# Reviewing minibinder variants against an AAA+ ATPase domain

The target was an ORC1/DEAH AAA+ ATPase domain-containing protein from Hyphomicrobiales, and the sequence used may represent just one domain.

Target sequence: MRAQFVEVENVDRFLAGCEKVEHRGAPESSWHLVIGEPGFGKTRTLAWYYLQNDCLLIRAKAGWTPTWALRDVANELGLLAARSREKLYEQIVIAMAQNQRAIIVDEIDHALGDRRIIETFRDISDETEVPIIIGGMSGVEKRLKRYPQIYSRINSVTKFQACSVEDVQRCCDELCEVHLADDIAPLVLAHTGGRLREVINYIAELERIGKRSGELITADSLQGRILTNDGKSRTGVRAA

The site combined a largely hydrophobic helix face with the target's N-terminal segment, a strand and several arginines. The binder was a 79-residue miniprotein that met it with two helices and their connecting loop.

Starting binder: SVSLQLFLYLDRYLNDDEFVKVLLVFKKFVLKVQAGELTPADFVMYRDQSFDLLREAGAPGVAAYVEQKMREFIEAHRQ

All structures and outcomes here were computed, and none was measured experimentally. Each step made one mutation in the reference, meaning the best binder so far.

## Step 1: L to V at position 8

In helix 1, the binder's L8 rested against target residues A3, Q4 and F5. With valine, predicted affinity was essentially unchanged, and the start remained the reference. The shorter side chain reached only A3 and Q4, suggesting that its contact with F5 was dispensable.

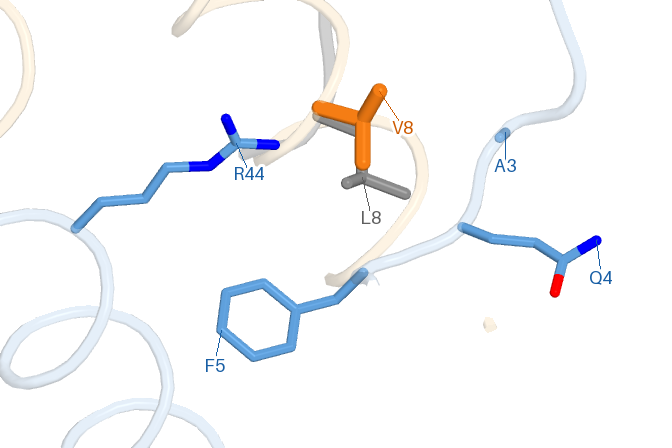
L to V at position 8, with the old side chain gray, the new one orange, and target A3, Q4, F5 and R44 blue. Each close-up shows one of several predicted models, with close polar atoms joined by dashes; the text counts only contacts that most of the models share.

## Step 2: L to E at position 4

The binder's L4, early in helix 1, only grazed target W48 and Q52. Glutamate came out level in the prediction and was not kept. It lay against W48, but a charged group probably gained little from that aromatic surface.

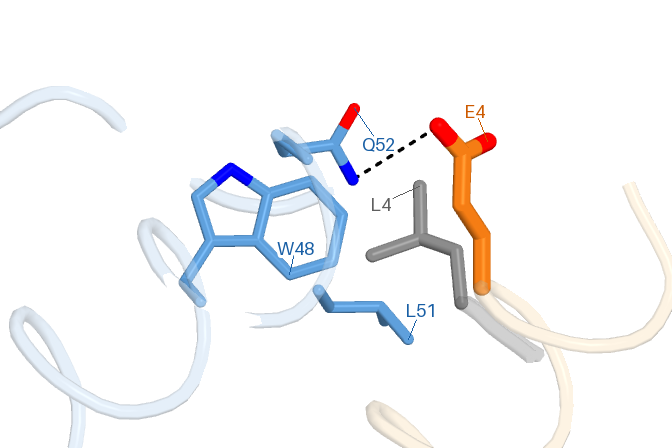
L to E at position 4, with target W48, L51 and Q52.

## Step 3: K to L at position 27

In helix 2, binder K27 leaned on target Y50. Leucine came out far behind in the prediction. It touched target Y50 and L51, while binder L23 lost contact with L51. The added hydrophobic contact apparently could not replace lysine's reach or charged tip.

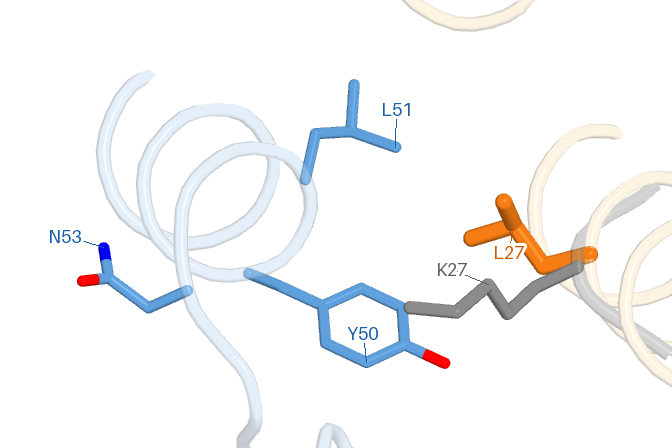
K to L at position 27, with target Y50, L51 and N53.

## Step 4: L to F at position 4

Phenylalanine replaced binder L4, which had brushed target W48 and Q52. This mutation was expected to hurt. The ring met W48, but binder F7 lost contact with target R44, so extra bulk may have disturbed the neighbouring packing.

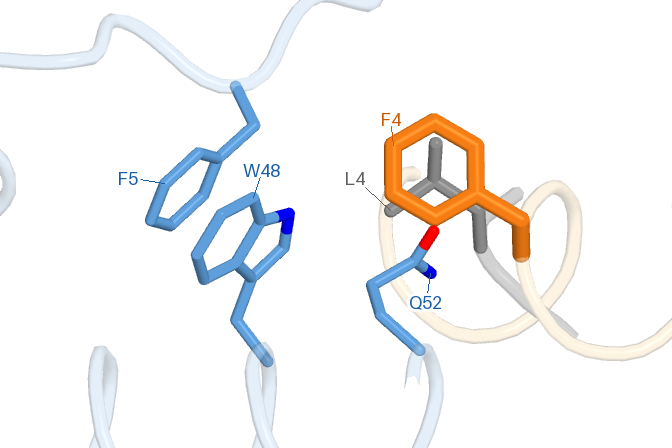
L to F at position 4, with target F5, W48 and Q52.

## Step 5: L to Y at position 8

Tyrosine took the place of binder L8 against target A3, Q4 and F5. Predicted affinity was lower. The new residue kept all three contacts and added a hydrogen bond to the F5 backbone, so the contacts did not explain the decline.

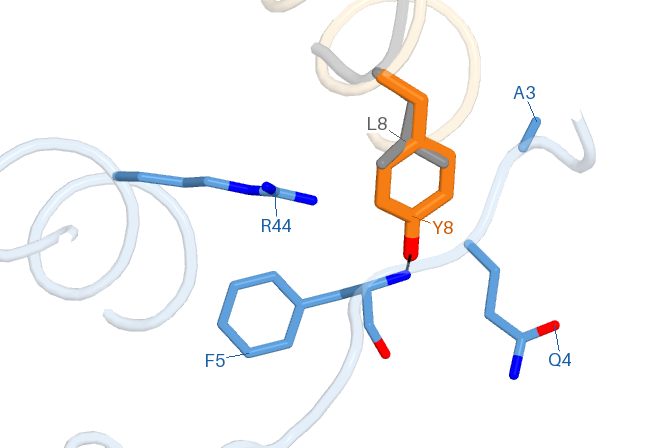
L to Y at position 8, with target A3, Q4, F5 and R44.

## Step 6: F to V at position 7

Binder F7, in helix 1, nestled among target F5, R44, A47, W48 and L51. With valine, predicted affinity was much lower. Of those partners only L51 remained, now also touched by binder S3, and binder D11 lost its backbone hydrogen bond to target R197. Valine was probably too small to fill this hydrophobic patch.

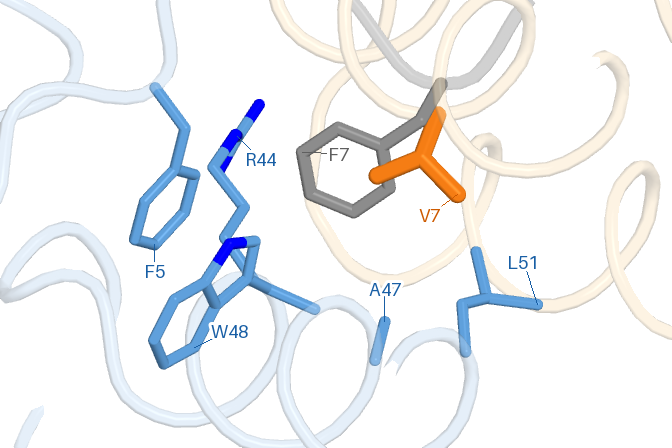
F to V at position 7, with target F5, R44, A47, W48 and L51.

## Step 7: L to Q at position 14

In the binder's loop, L14 made a backbone hydrogen bond to target R197. Glutamine came out behind in the prediction. It only skimmed R197, binder D11 also lost its backbone bond there, and binder D16 left target T43. Leucine's side chain may have helped hold the loop in shape.

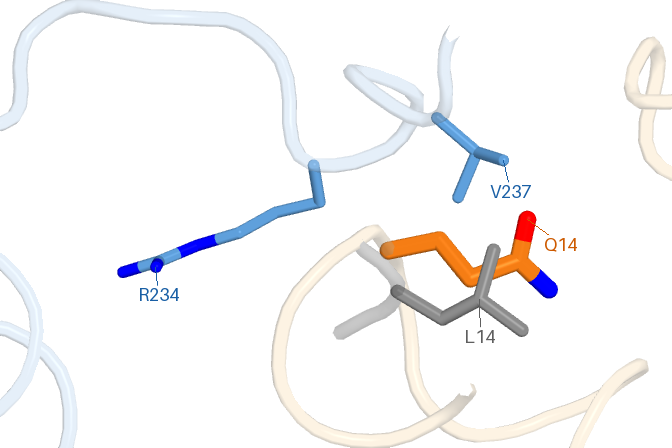
L to Q at position 14, with target R234 and V237.

## Step 8: D to N at position 11

Binder D11, in helix 1, lay against target R44, formed salt bridges with R44 and R197, and made a backbone hydrogen bond to R197. Asparagine was expected to hurt. It kept the packing and backbone bond and added a hydrogen bond to R197, but both salt bridges disappeared. Since the two side chains are similar in size, charge was the likely difference.

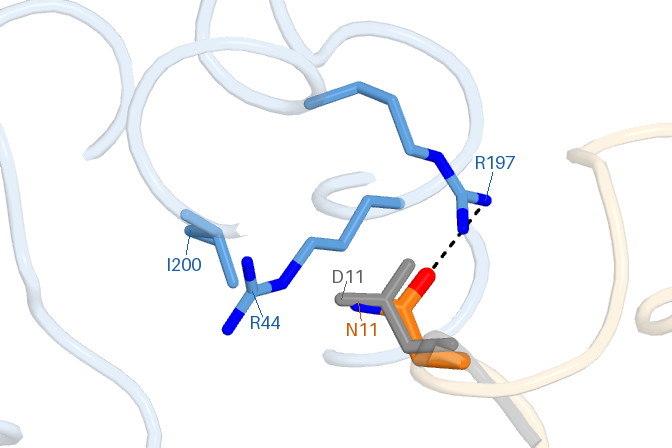
D to N at position 11, with target R44, R197 and I200.

## Step 9: L to E at position 14

Glutamate replaced binder L14, whose backbone bonded to target R197. Predicted affinity fell. E14 rested against R197 and binder Y13 gained a backbone bond to it, while binder D16 lost target T43. A rearranged loop may have outweighed any attraction to the arginine.

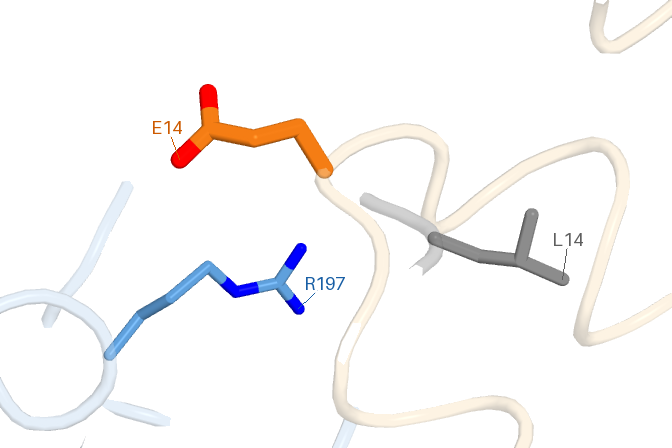
L to E at position 14, with target R197.

## Step 10: D to E at position 11

This mutation lengthened binder D11, the partner of target R44 and R197, by one carbon. It came out ahead in the prediction and became the reference. E11 kept the R44 packing and salt bridge and the backbone bond to R197, but lost the R197 salt bridge.

Elsewhere, binder S3 gained contact with target L51 as binder L23 lost it, and binder D17 no longer sat near the like-charged target E107. The longer acid may have allowed a more comfortable fit. Relief of that repulsion was unlikely to be the whole reason, since it also occurred in step 1.

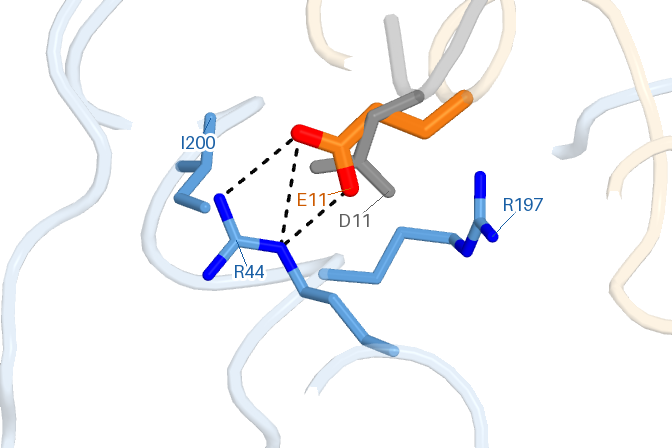
D to E at position 11, with target R44, R197 and I200.

## Step 11: K to L at position 27

In the new reference, binder K27 touched target Y50 and hydrogen-bonded to the backbones of Y50 and N53. Leucine was again expected to hurt badly. It contacted target Y50 and L51 without those bonds, and binder L24 lost target L57, although other contacts appeared around helix 1 and the loop. Lysine's amino group probably mattered as a donor to the target's backbone carbonyls.

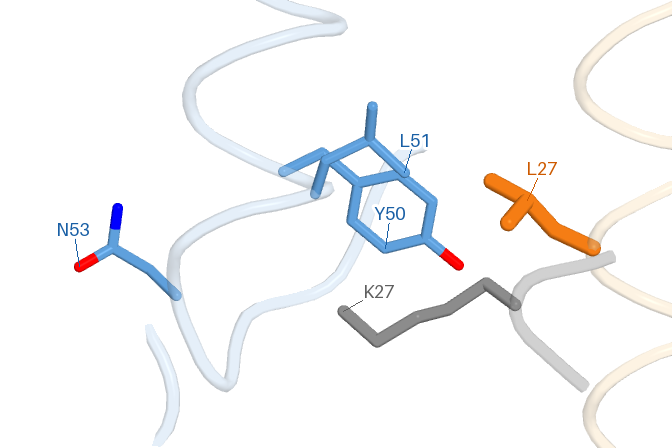
K to L at position 27, with target Y50, L51 and N53.

## Step 12: Y to N at position 13

Binder Y13, at the end of helix 1, had no consistent contact with the target. With asparagine, predicted affinity was higher, and the reference now carried both E11 and N13. N13 had no consistent partner either, but binder L23 reached target A47 and binder K27 bonded to the target L51 backbone. The effect was probably indirect, perhaps because asparagine suited the turn out of the helix.

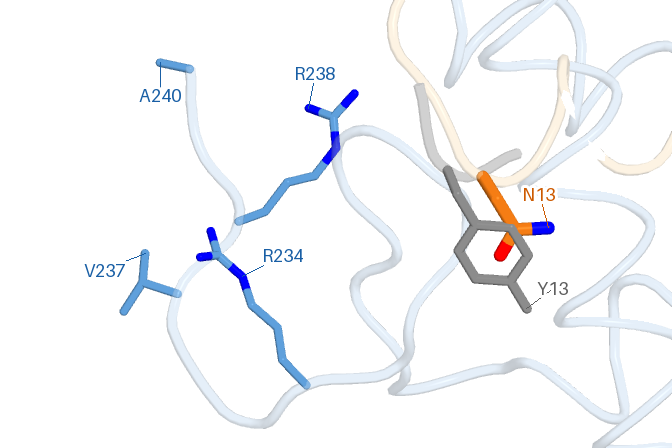
Y to N at position 13, with target R234, V237, R238 and A240.

## Step 13: L to W at position 14

Binder L14 still made its backbone bond to target R197. Tryptophan came out far behind in the prediction. It found no lasting contact and the binder shifted, with its R12 bonding to the backbones of target R2 and Q4. Binder D16 lost both target T43 and its R197 salt bridge. The large ring probably did not fit the original arrangement.

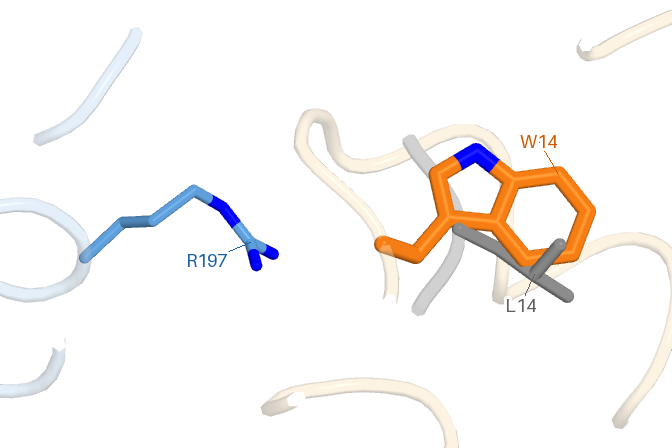
L to W at position 14, with target R197.

## Step 14: E to R at position 11

Arginine reversed the charge of binder E11, which had paired with target R44. Predicted affinity dropped sharply. The backbone bond to target R197 survived, but the R44 contacts vanished and the new positive charge sat near R197. Together with step 8, this argued for an acid here.

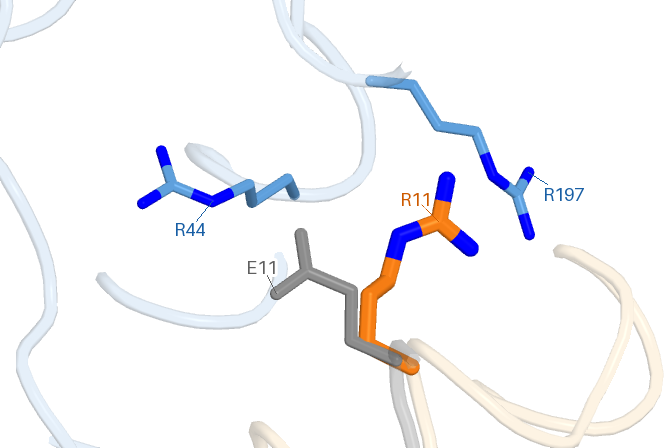
E to R at position 11, with target R44 and R197.

## Step 15: L to Y at position 14

Tyrosine replaced binder L14, the loop residue bonded to target R197. The mutation was expected to hurt severely. That backbone bond persisted, while binder K27 lost its bond to target L51 and binder L8 gained target F5. These modest changes did not readily explain so large a penalty.

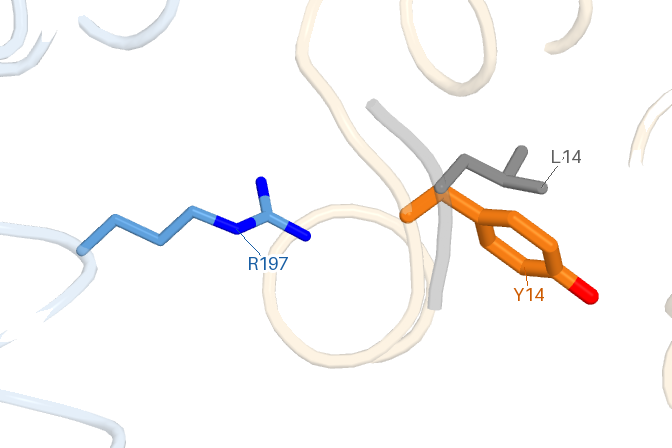
L to Y at position 14, with target R197.

## Step 16: L to E at position 14

Binder L14, with its backbone bond to target R197, was changed to glutamate again, now alongside E11 and N13. Predicted affinity was far lower. The bond held, but at target L51, binder S3 lost its contact and K27 its hydrogen bond, while L23 gained a contact. Preserving the R197 bond was apparently insufficient without leucine's side chain.

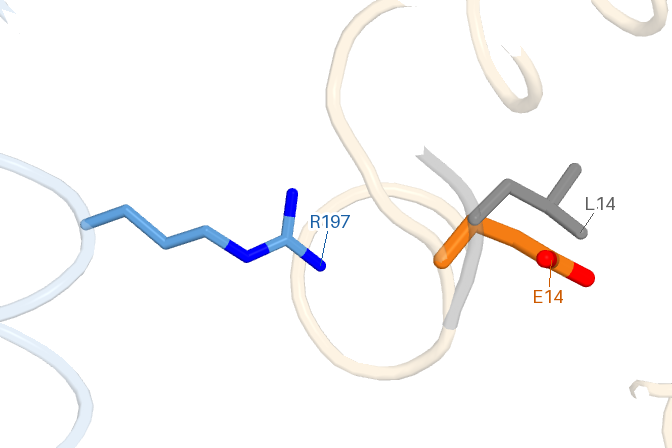
L to E at position 14, with target R197.

## Step 17: F to Y at position 7

This mutation added a hydroxyl to binder F7, amid target F5, R44, A47, W48 and L51. The variant came out behind in the prediction. Tyrosine traded packing against R44 for a hydrogen bond to its backbone, and binder K27 lost its bond to target L51. Burying the hydroxyl may have cost more than the new bond returned.

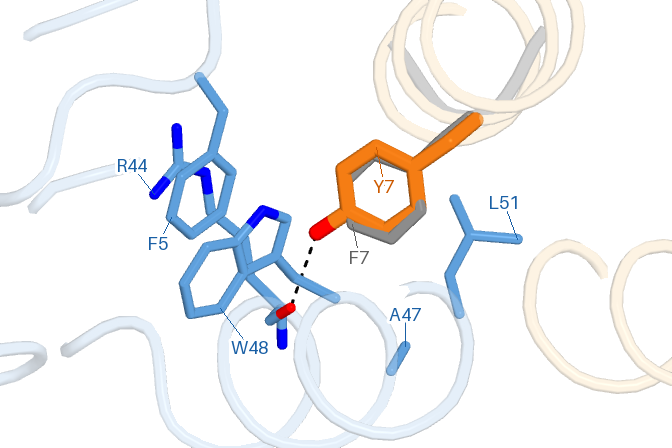
F to Y at position 7, with target F5, R44, A47, W48 and L51.

## Step 18: L to A at position 23

In helix 2, binder L23 rested on target A47. Alanine was expected to hurt greatly. It touched target L51 instead, binder K27 lost its bond to L51, and binder D17 again approached target E107. Leucine's bulk probably helped seat this helix.

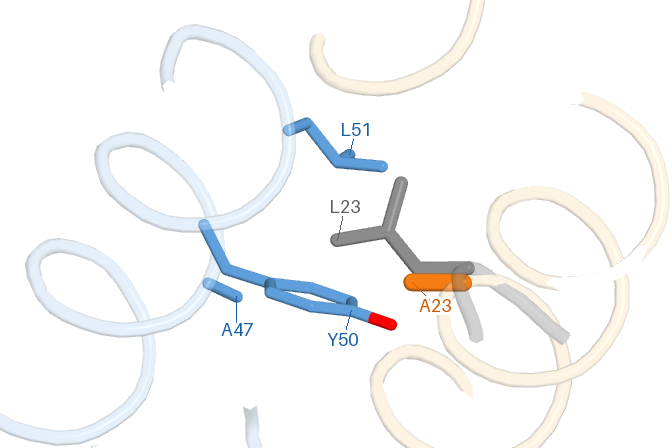
L to A at position 23, with target A47, Y50 and L51.

## The final design

The best design in the series came from step 12, combining D to E at position 11 with Y to N at position 13. It came out far ahead of the start in the prediction, and its interface was modelled with confidence.

Final binder: SVSLQLFLYLERNLNDDEFVKVLLVFKKFVLKVQAGELTPADFVMYRDQSFDLLREAGAPGVAAYVEQKMREFIEAHRQ

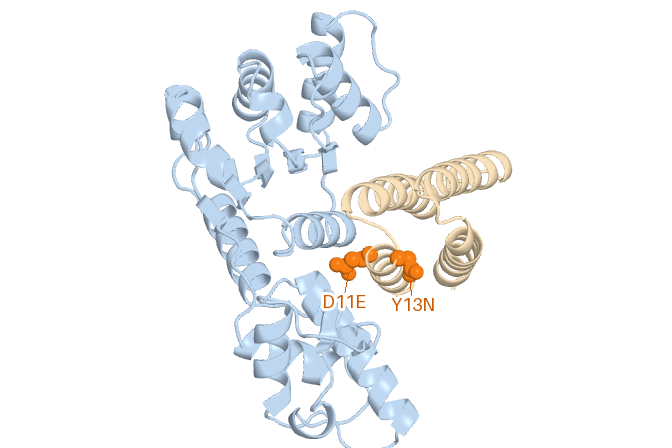
The final complex, with the target pale blue, the binder pale orange, and side chains that differ from the start as orange spheres.

## What this target wanted from a binder

In helix 1, the predictions favored phenylalanine at position 7 for the patch around target W48, and an acid at position 11 facing target R44, with glutamate ahead of aspartate. Around the loop they favored asparagine over tyrosine at position 13 and leucine at position 14, probably for shape. In helix 2 they favored leucine at position 23 against target A47 and lysine at position 27 for hydrogen bonds to the target backbone.

Binder D16 and D17 formed salt bridges with target R197 and R59 respectively, and binder F19, V20 and L24 added packing, but none of these was varied.

The predictions disfavored shrinking positions 7 or 23, adding a hydroxyl at 7, neutralizing or reversing the charge at 11, and placing leucine at 27. Positions 4 and 8 tolerated glutamate and valine respectively, but not the aromatic residues tried. At position 14, every polar or aromatic replacement tried lowered predicted affinity, even when the backbone bond survived.